Engineer: What surface of the target does the binder cover?

Analyst: It covers a mixed patch of helices, loops and a short stretch of strand on a hydrogenase expression/formation protein from Pseudomonadota. The structures are models, and every effect on binding is predicted from them rather than measured.

Engineer: The target sequence is: MSSPLIDRLTDELGYPRVTIKTLDAVLHAADNAVLFFTADPANTPEANDVAVVLPELVKHFNGRITPAVVAREDERTLQAMYGFELWPALVFLRKNQYLGTISKIRDWTDYLEQIQGFLDAGPVRPPAPRIPIIPA

The starting design, an 89-residue minibinder, is: GLSPDVKRMLRRIKEDARRDGYSDEDVDRMFKRLVKKYGGNPEAAAIFLQAYFTLRVHWGFTKEEAKERAKAVADAAVEAMEEARRRRR

A model of the two together, with the target as the first chain:
């Protein structure tokens, strides 16, 4: 499922919708990409808050980060790849290299500090995913 | 035949695999084995290999770590494919 605020990103602002099949092309179209994992906004309302903030972050970094919205059908597959546990999430990449993840909604200055830190520090290893164990 | 998407993925997989010491022929053998493992599903096999070599070449995982993570990624992709089929009903 999606929301009007998330749909605006793809439909009005022209952010590409990334799938596992198009990921390589999306990552290589820019120096640094930010992938937006929304979850179902009906169950994860913070996704709408991030959808409002993301365009302002893109503007602030003045072309240094290029946004994309992850197709819902590939979110769990790519979550397993990048190892984040909390939703919504912004995953930052430099081509095929991993820079970092910011999960949930954050204060503006927190976003700026973390994103600048990712860009300055460069590639790191993503965390090992903790696969949820479903209780019996 | 393989779909254009899977062919494109395999081309990129082979580029990374060469950096990890695997020939194109090695990748083809790995791919065939994985297709069999995933019940004749070439997309799942390609997703496994894409994840595996990204983890190895770009993220510095050991072979064992990369196999474990790539299996988790491919399993998630198979589950997503099954869920998509059920939703079309």
């Amino acid at each position: 499922m999606s929301s009007p605020l998330i749909d605006r990103l793809t439909d009005e602002l022209g952010y590409p919708r990334v799938t596992i099949k198009t990921l390589d092309a999306v990552l290589h179209a820019a120096d640094n990409a930010v992938l937006f994992f929304t979850a179902d906004p009906a169950n994860t309302p913070e996704a709408n808050d991030v959808a409002v903030v993301l365009p302002e972050l893109v503007k602030h970094f003045n072309g240094r980060i290029t946004p994309a919205v992850v197709a819902r059908e590939d979110e769990r597959t790519l979550q397993a790849m990048y190892g984040f546990e909390l939703w919504p999430a912004l995953v930052f990449l430099r081509k095929n290299q991993y820079l970092g993840t910011i999960s949930k909604i954050r204060d503006w200055t927190d976003y700026l500090e973390q994103i600048q830190g990712f860009l300055d520090a460069g590639p790191v290893r993503p965390p090992a995913p903790r696969i949820p164990i479903i209780p019996a | 035949g393989l779909s254009p998407d899977v062919k494109r993925m395999l081309r990129r997989i082979k580029e990374d695999a060469r950096r990890d010491g695997y020939s194109d022929e090695d990748v083809d053998r790995m791919f065939k084995r994985l297709v069999k493992k995933y019940g004749g599903n070439p997309e799942a096999a390609a997703i496994f290999l894409q994840a595996y070599f990204t983890l190895r070449v770009h993220w510095g995982f050991t072979k064992e770590e990369a196999k474990e993570r790539a299996k988790a990624v491919a399993d998630a992709a198979v589950e997503a494919m099954e869920e998509a089929r059920r939703r079309r009903r």

How do they meet?

Analyst: Mostly through the binder's third and fourth helices. Binder A51, T54, W59 and V73 surround target M81. On one side, binder D5 and E43 form salt bridges with target K21. On the other, binder F61, E65 and R69 meet the target loop running from R125 to P129.

Engineer: Call the best design so far the parent sequence. Would its E43R/I47M/R69L mutant outcompete it for the target?

Analyst: No, it is predicted to lose badly. In the parent, E43 pairs with target K21, I47 rests against target I20, and R69 hydrogen-bonds to the backbone of target M81 and P127. Arginine at 43 could repel the lysine, and a leucine side chain cannot make those bonds. The mutant's placement is too uncertain to confirm either idea.

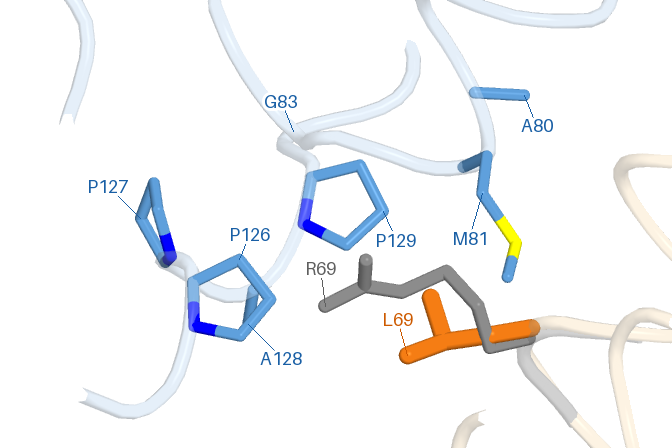
R69L with the mutant overlaid on the parent's pose near target M81 and P127, showing the old side chain in gray, the new in orange and target residues in blue. Throughout, dashed lines are the polar contacts of just the one model drawn; the description keeps to bonds found in a majority of the models.

Engineer: Give a verdict on H58R: tighter, looser, or the same binding?

Analyst: Much looser, by prediction. H58, in helix 3, lies against target N96 and hydrogen-bonds to it. Arginine keeps the contact without the bond, and its long, charged side chain may suit this spot poorly.

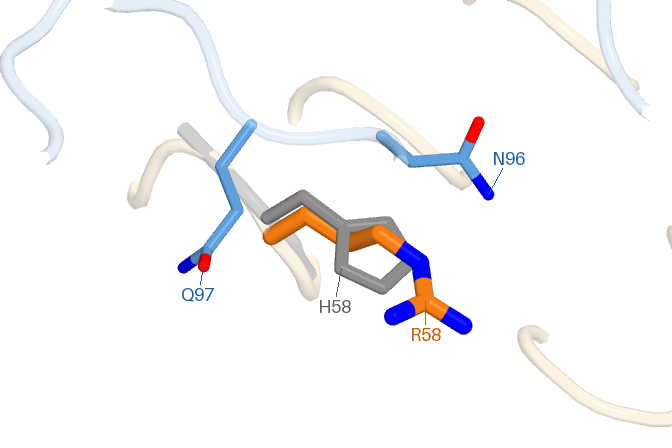
H58R beside target N96 and Q97.

Engineer: Say whether H58L hurts or helps binding.

Analyst: It is expected to hurt. Leucine still touches target N96 but has no polar group to offer it. Binder R12 also stops packing against target D24, so the missing hydrogen bond need not be the cause.

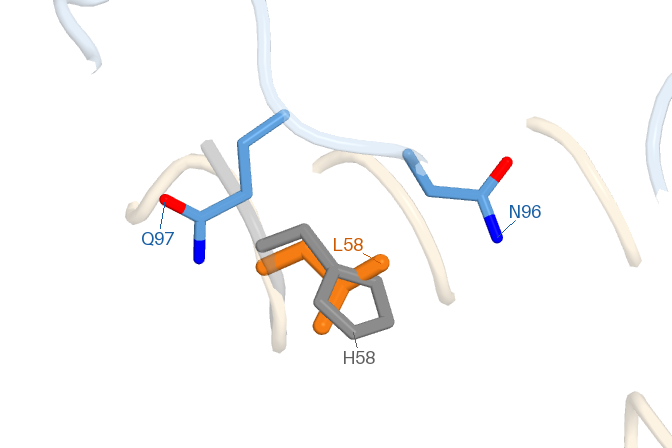
H58L beside target N96 and Q97.

Engineer: After T54L, does binding go down?

Analyst: Yes, predicted binding falls steeply. Leucine keeps this helix 3 position's contact with target M81 and also reaches target N96, while binder H58 loses its bond to N96. The larger side chain may crowd the area.

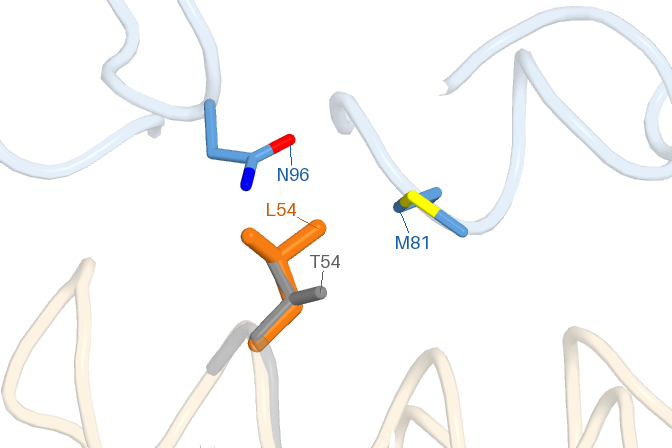
T54L with target M81 and N96.

Engineer: Does Q50K improve complementarity at the interface?

Analyst: Yes, modelled binding improves. Q50, in helix 3, only grazes target I20, whereas lysine forms a salt bridge with target D24, the likely source of the gain. Binder H58 loses its hydrogen bond here too, so that bond appears dispensable. Q50K joins the parent sequence.

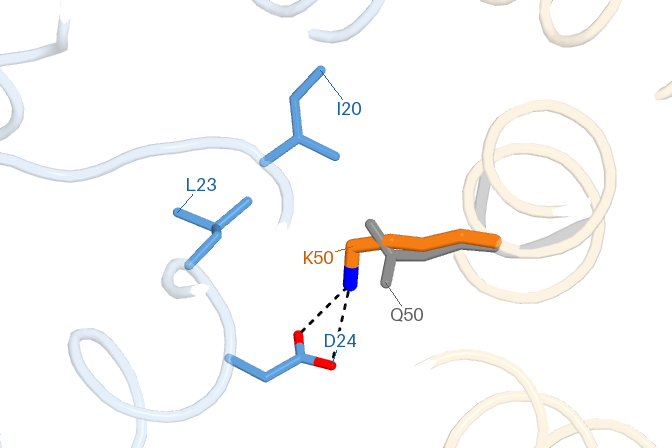
Q50K with target I20, L23 and D24.

Engineer: Would E25A outcompete this new parent?

Analyst: Plausibly not; the predictions have them evenly matched. Position 25 is in helix 2, and neither glutamate nor alanine makes lasting contact with the target. The parent keeps E25.

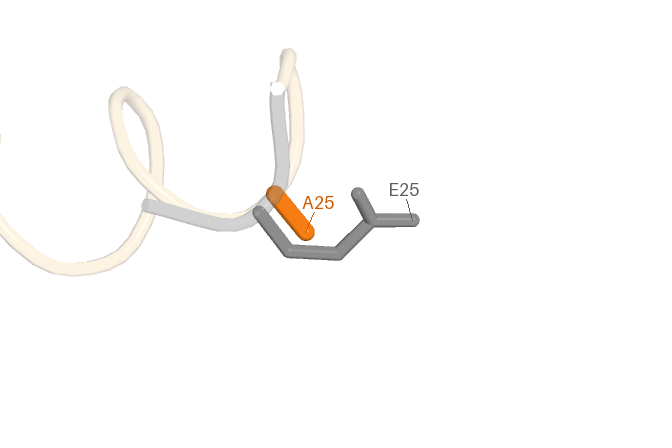
E25A, with no target residue near enough to draw.

Engineer: What is the verdict on A51G/E65D/A80K: tighter, looser, or the same?

Analyst: Far looser, as computed. Glycine at 51 gives up most of alanine's contact with target M81 and may make helix 3 less stable. Aspartate at 65, one carbon shorter than glutamate, loses the salt bridge to target R125. Binder K80 gains packing against target E73, but the three effects cannot be separated.

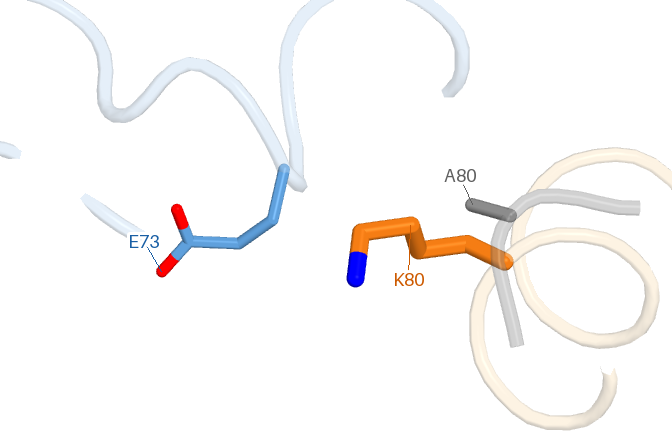
Binder mutation A80K beside target E73.

Engineer: Does D5E/E43Q/A80R hurt or help?

Analyst: It hurts predicted binding severely. Both salt bridges to target K21 disappear: E5, in helix 1, keeps its charge but merely rests against the lysine, and neutral Q43 hardly reaches it. Binder R80 gains packing and a hydrogen bond to the backbone of target E73, apparently too little to compensate.

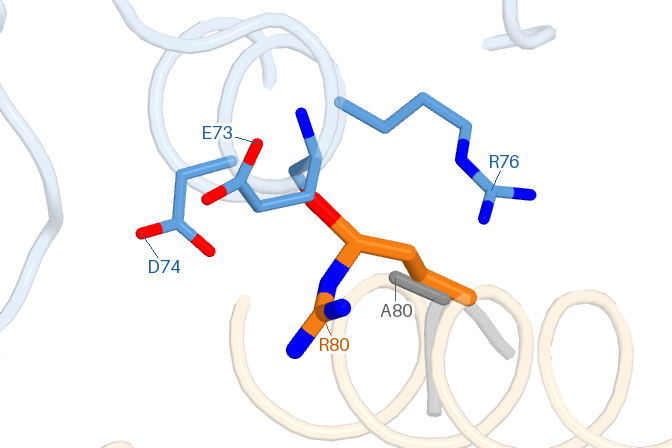
Binder mutation A80R near target E73, D74 and R76.

Engineer: Does binding drop after K32R?

Analyst: No, it is predicted to stay level. One positive side chain replaces another in helix 2, and neither engages the target consistently. The parent keeps K32.

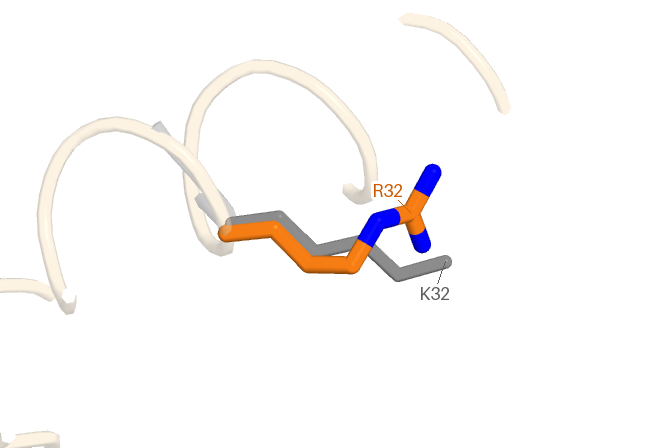
K32R, with no target residue within drawing range.

Engineer: Does R12N/W59Y/A77Y make the interface more complementary?

Analyst: No, computed binding worsens. W59 lies against target M81, Y82, Y98 and P126 and hydrogen-bonds to the backbone of N96. Tyrosine picks up target Q97 but loses Y82 and that bond, a plausible cost. Meanwhile, position 12 trades a hydrogen bond with target H28 for one with D24, and Y77 keeps alanine's contacts with target T77. Binder L55 also replaces A51 against target M81, so the cause is uncertain.

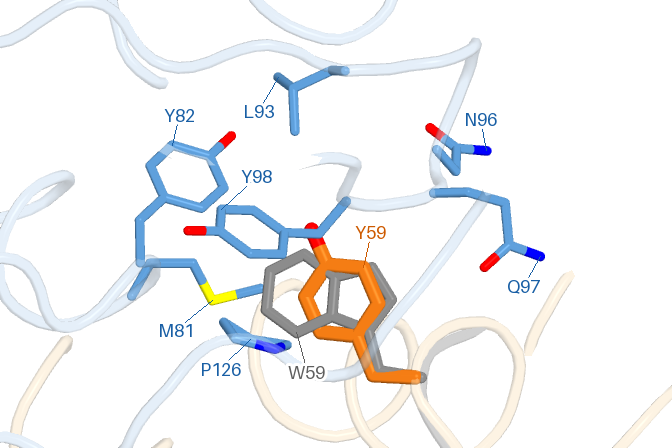
W59Y among target M81, Y82, N96, Q97, Y98 and P126.

Engineer: With K50 in place, would H58R outcompete the parent sequence?

Analyst: No, it is again expected to lose by a wide margin. Arginine stays against target N96 and even adds a backbone hydrogen bond with target Q97. This parent has no bond from H58 to lose, so the contacts leave the drop unexplained.

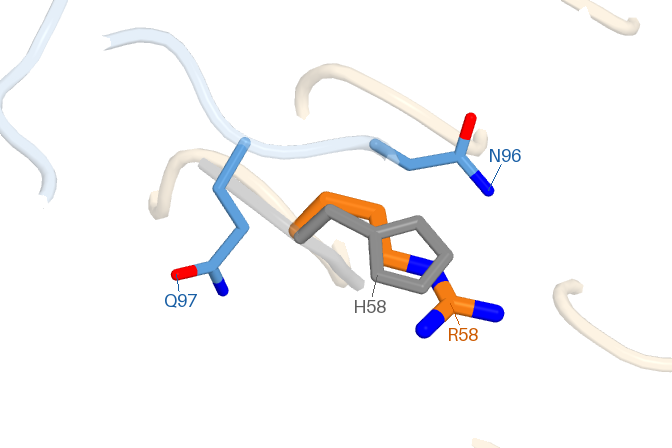
H58R near target N96 and Q97.

Engineer: Give a verdict on K50S/H58N/W59F.

Analyst: Much looser, by prediction. Serine loses the salt bridge to target D24, while asparagine still touches target N96. Phenylalanine keeps tryptophan's packing partners and adds target Q97, but lacks the ring NH to bond with the N96 backbone. Binder L55 again takes over from A51 at target M81. Either lost polar contact could contribute.

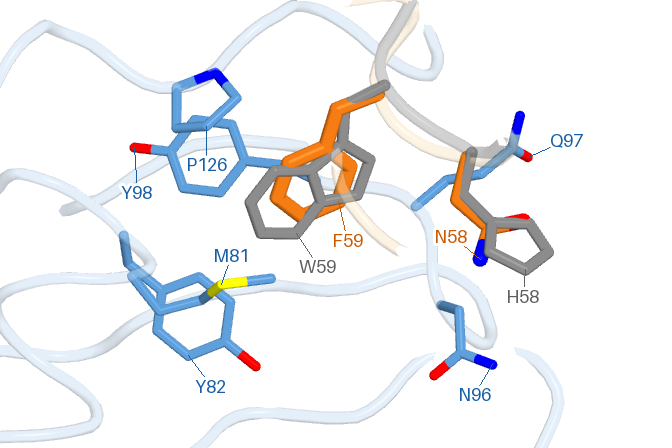
W59F and H58N with target M81, Y82, N96, Q97, Y98 and P126.

Engineer: Say whether D5E/F61L/E68R helps or hurts.

Analyst: It hurts, according to the predictions. E5 again fails to form the salt bridge to target K21. In the binder's loop, leucine at 61 touches target R125 but no longer P126, perhaps because it lacks the broad face of a ring. Position 68 has no lasting target contact either way, and the shift from binder A51 to L55 recurs.

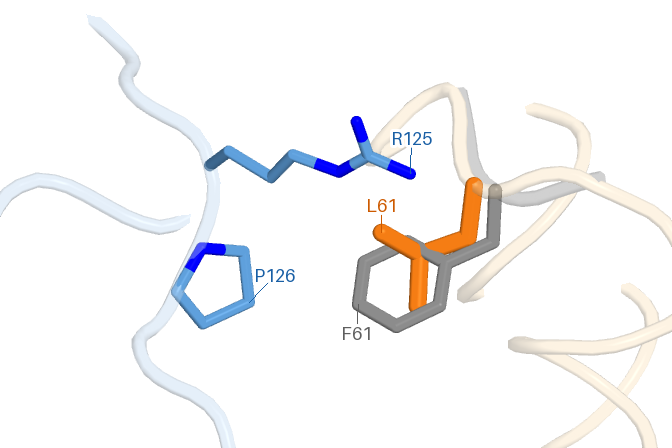
F61L beside target R125 and P126.

Engineer: After K50M/H58Y/W59Y, does binding go down?

Analyst: Yes, modelled binding goes down. Methionine exchanges the salt bridge with target D24 for nonpolar contact with I20. Y58 touches target N96 and Q97, while Y59 loses target M81, Y82 and the bond to N96. Packing against target T77 also passes from binder A77 to A76. The losses at 50 and 59 are the likelier causes, though neither is isolated.

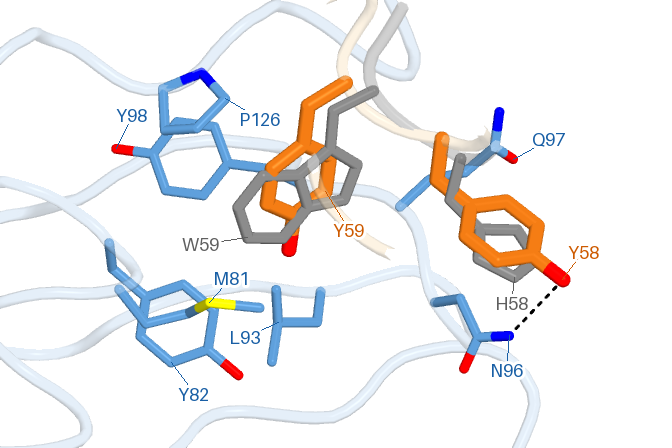
W59Y and H58Y with target M81, Y82, N96, Q97, Y98 and P126.

Engineer: Does F48W/H58Y/A72V improve complementarity?

Analyst: Yes, predicted binding improves, though the contacts do not show why. Position 48, in helix 3, makes no persistent target contact before or after. Y58 rests against target N96 as histidine does, and V72, in helix 4, only brushes target A80, like alanine. Binder A51 even loosens its contact with target M81. The larger side chains might steady the binder's own fold, but none can be credited alone. All three join the parent sequence.

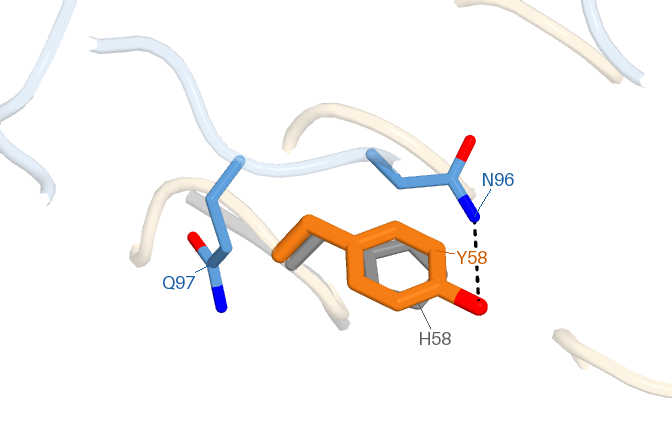
H58Y beside target N96 and Q97.

Engineer: Would A51L/F61W/V72F outcompete that parent?

Analyst: No, it is predicted to fall far behind, despite touching more of the target. L51 presses against target M81, W61 keeps target R125 and P126, and F72 reaches target A80, P129, I131 and P132. Binder W59 adds target Q97, but binder A77 loses its backbone hydrogen bond with target T77. The combined bulk may shift how the helices sit.

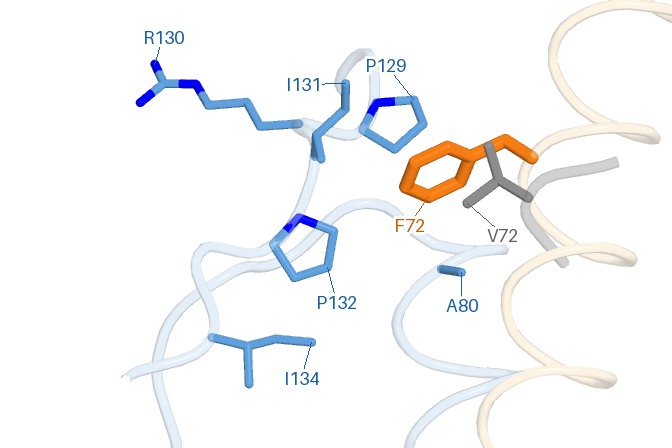
V72F near target A80, P129, I131 and P132.

Engineer: Which design is best overall?

Analyst: The one carrying F48W/Q50K/H58Y/A72V. It is predicted to bind far better than the start, and its interface is modelled with confidence. Its sequence is: GLSPDVKRMLRRIKEDARRDGYSDEDVDRMFKRLVKKYGGNPEAAAIWLKAYFTLRVYWGFTKEEAKERAKVVADAAVEAMEEARRRRR

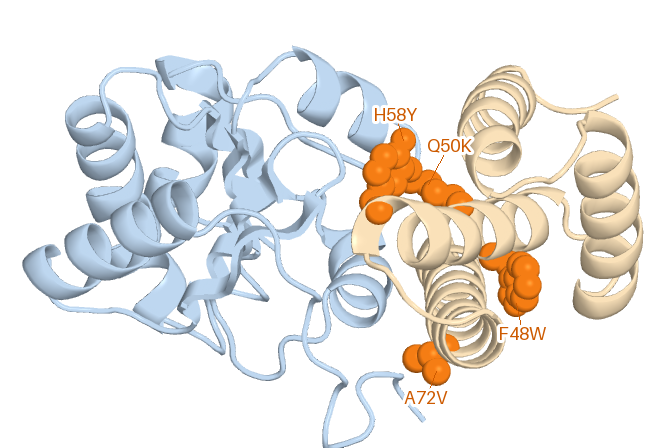
The whole final complex, with the target in pale blue, the binder in pale orange and side chains that differ from the start as orange spheres.

Engineer: What does this target want from a binder?

Analyst: The predictions favor a nonpolar center flanked by matched charges. Binder T54, W59 and V73 cover target M81, with tryptophan supplying both a broad ring and a hydrogen bond to the target's N96 backbone. On one flank, they favor acidic D5 and E43 for target K21, nonpolar I47 for target I20, and lysine at 50 for target D24, the only gain traced to a single mutation. On the other, aromatic F61 covers target R125 and P126, E65 pairs with R125, and R69 donates hydrogen bonds to the target backbone. Small A77 sits against target T77, and histidine or tyrosine at 58 suits target N96.

They disfavor arginine or leucine at 58 and leucine at 54. Less certainly, because these mutations come in groups, they disfavor breaking the salt bridges, shrinking W59 or F61, and enlarging 51, 61 and 72 together. Even a swap that keeps the charge can lose a salt bridge, so side-chain length matters, and added contact alone does not ensure tighter predicted binding.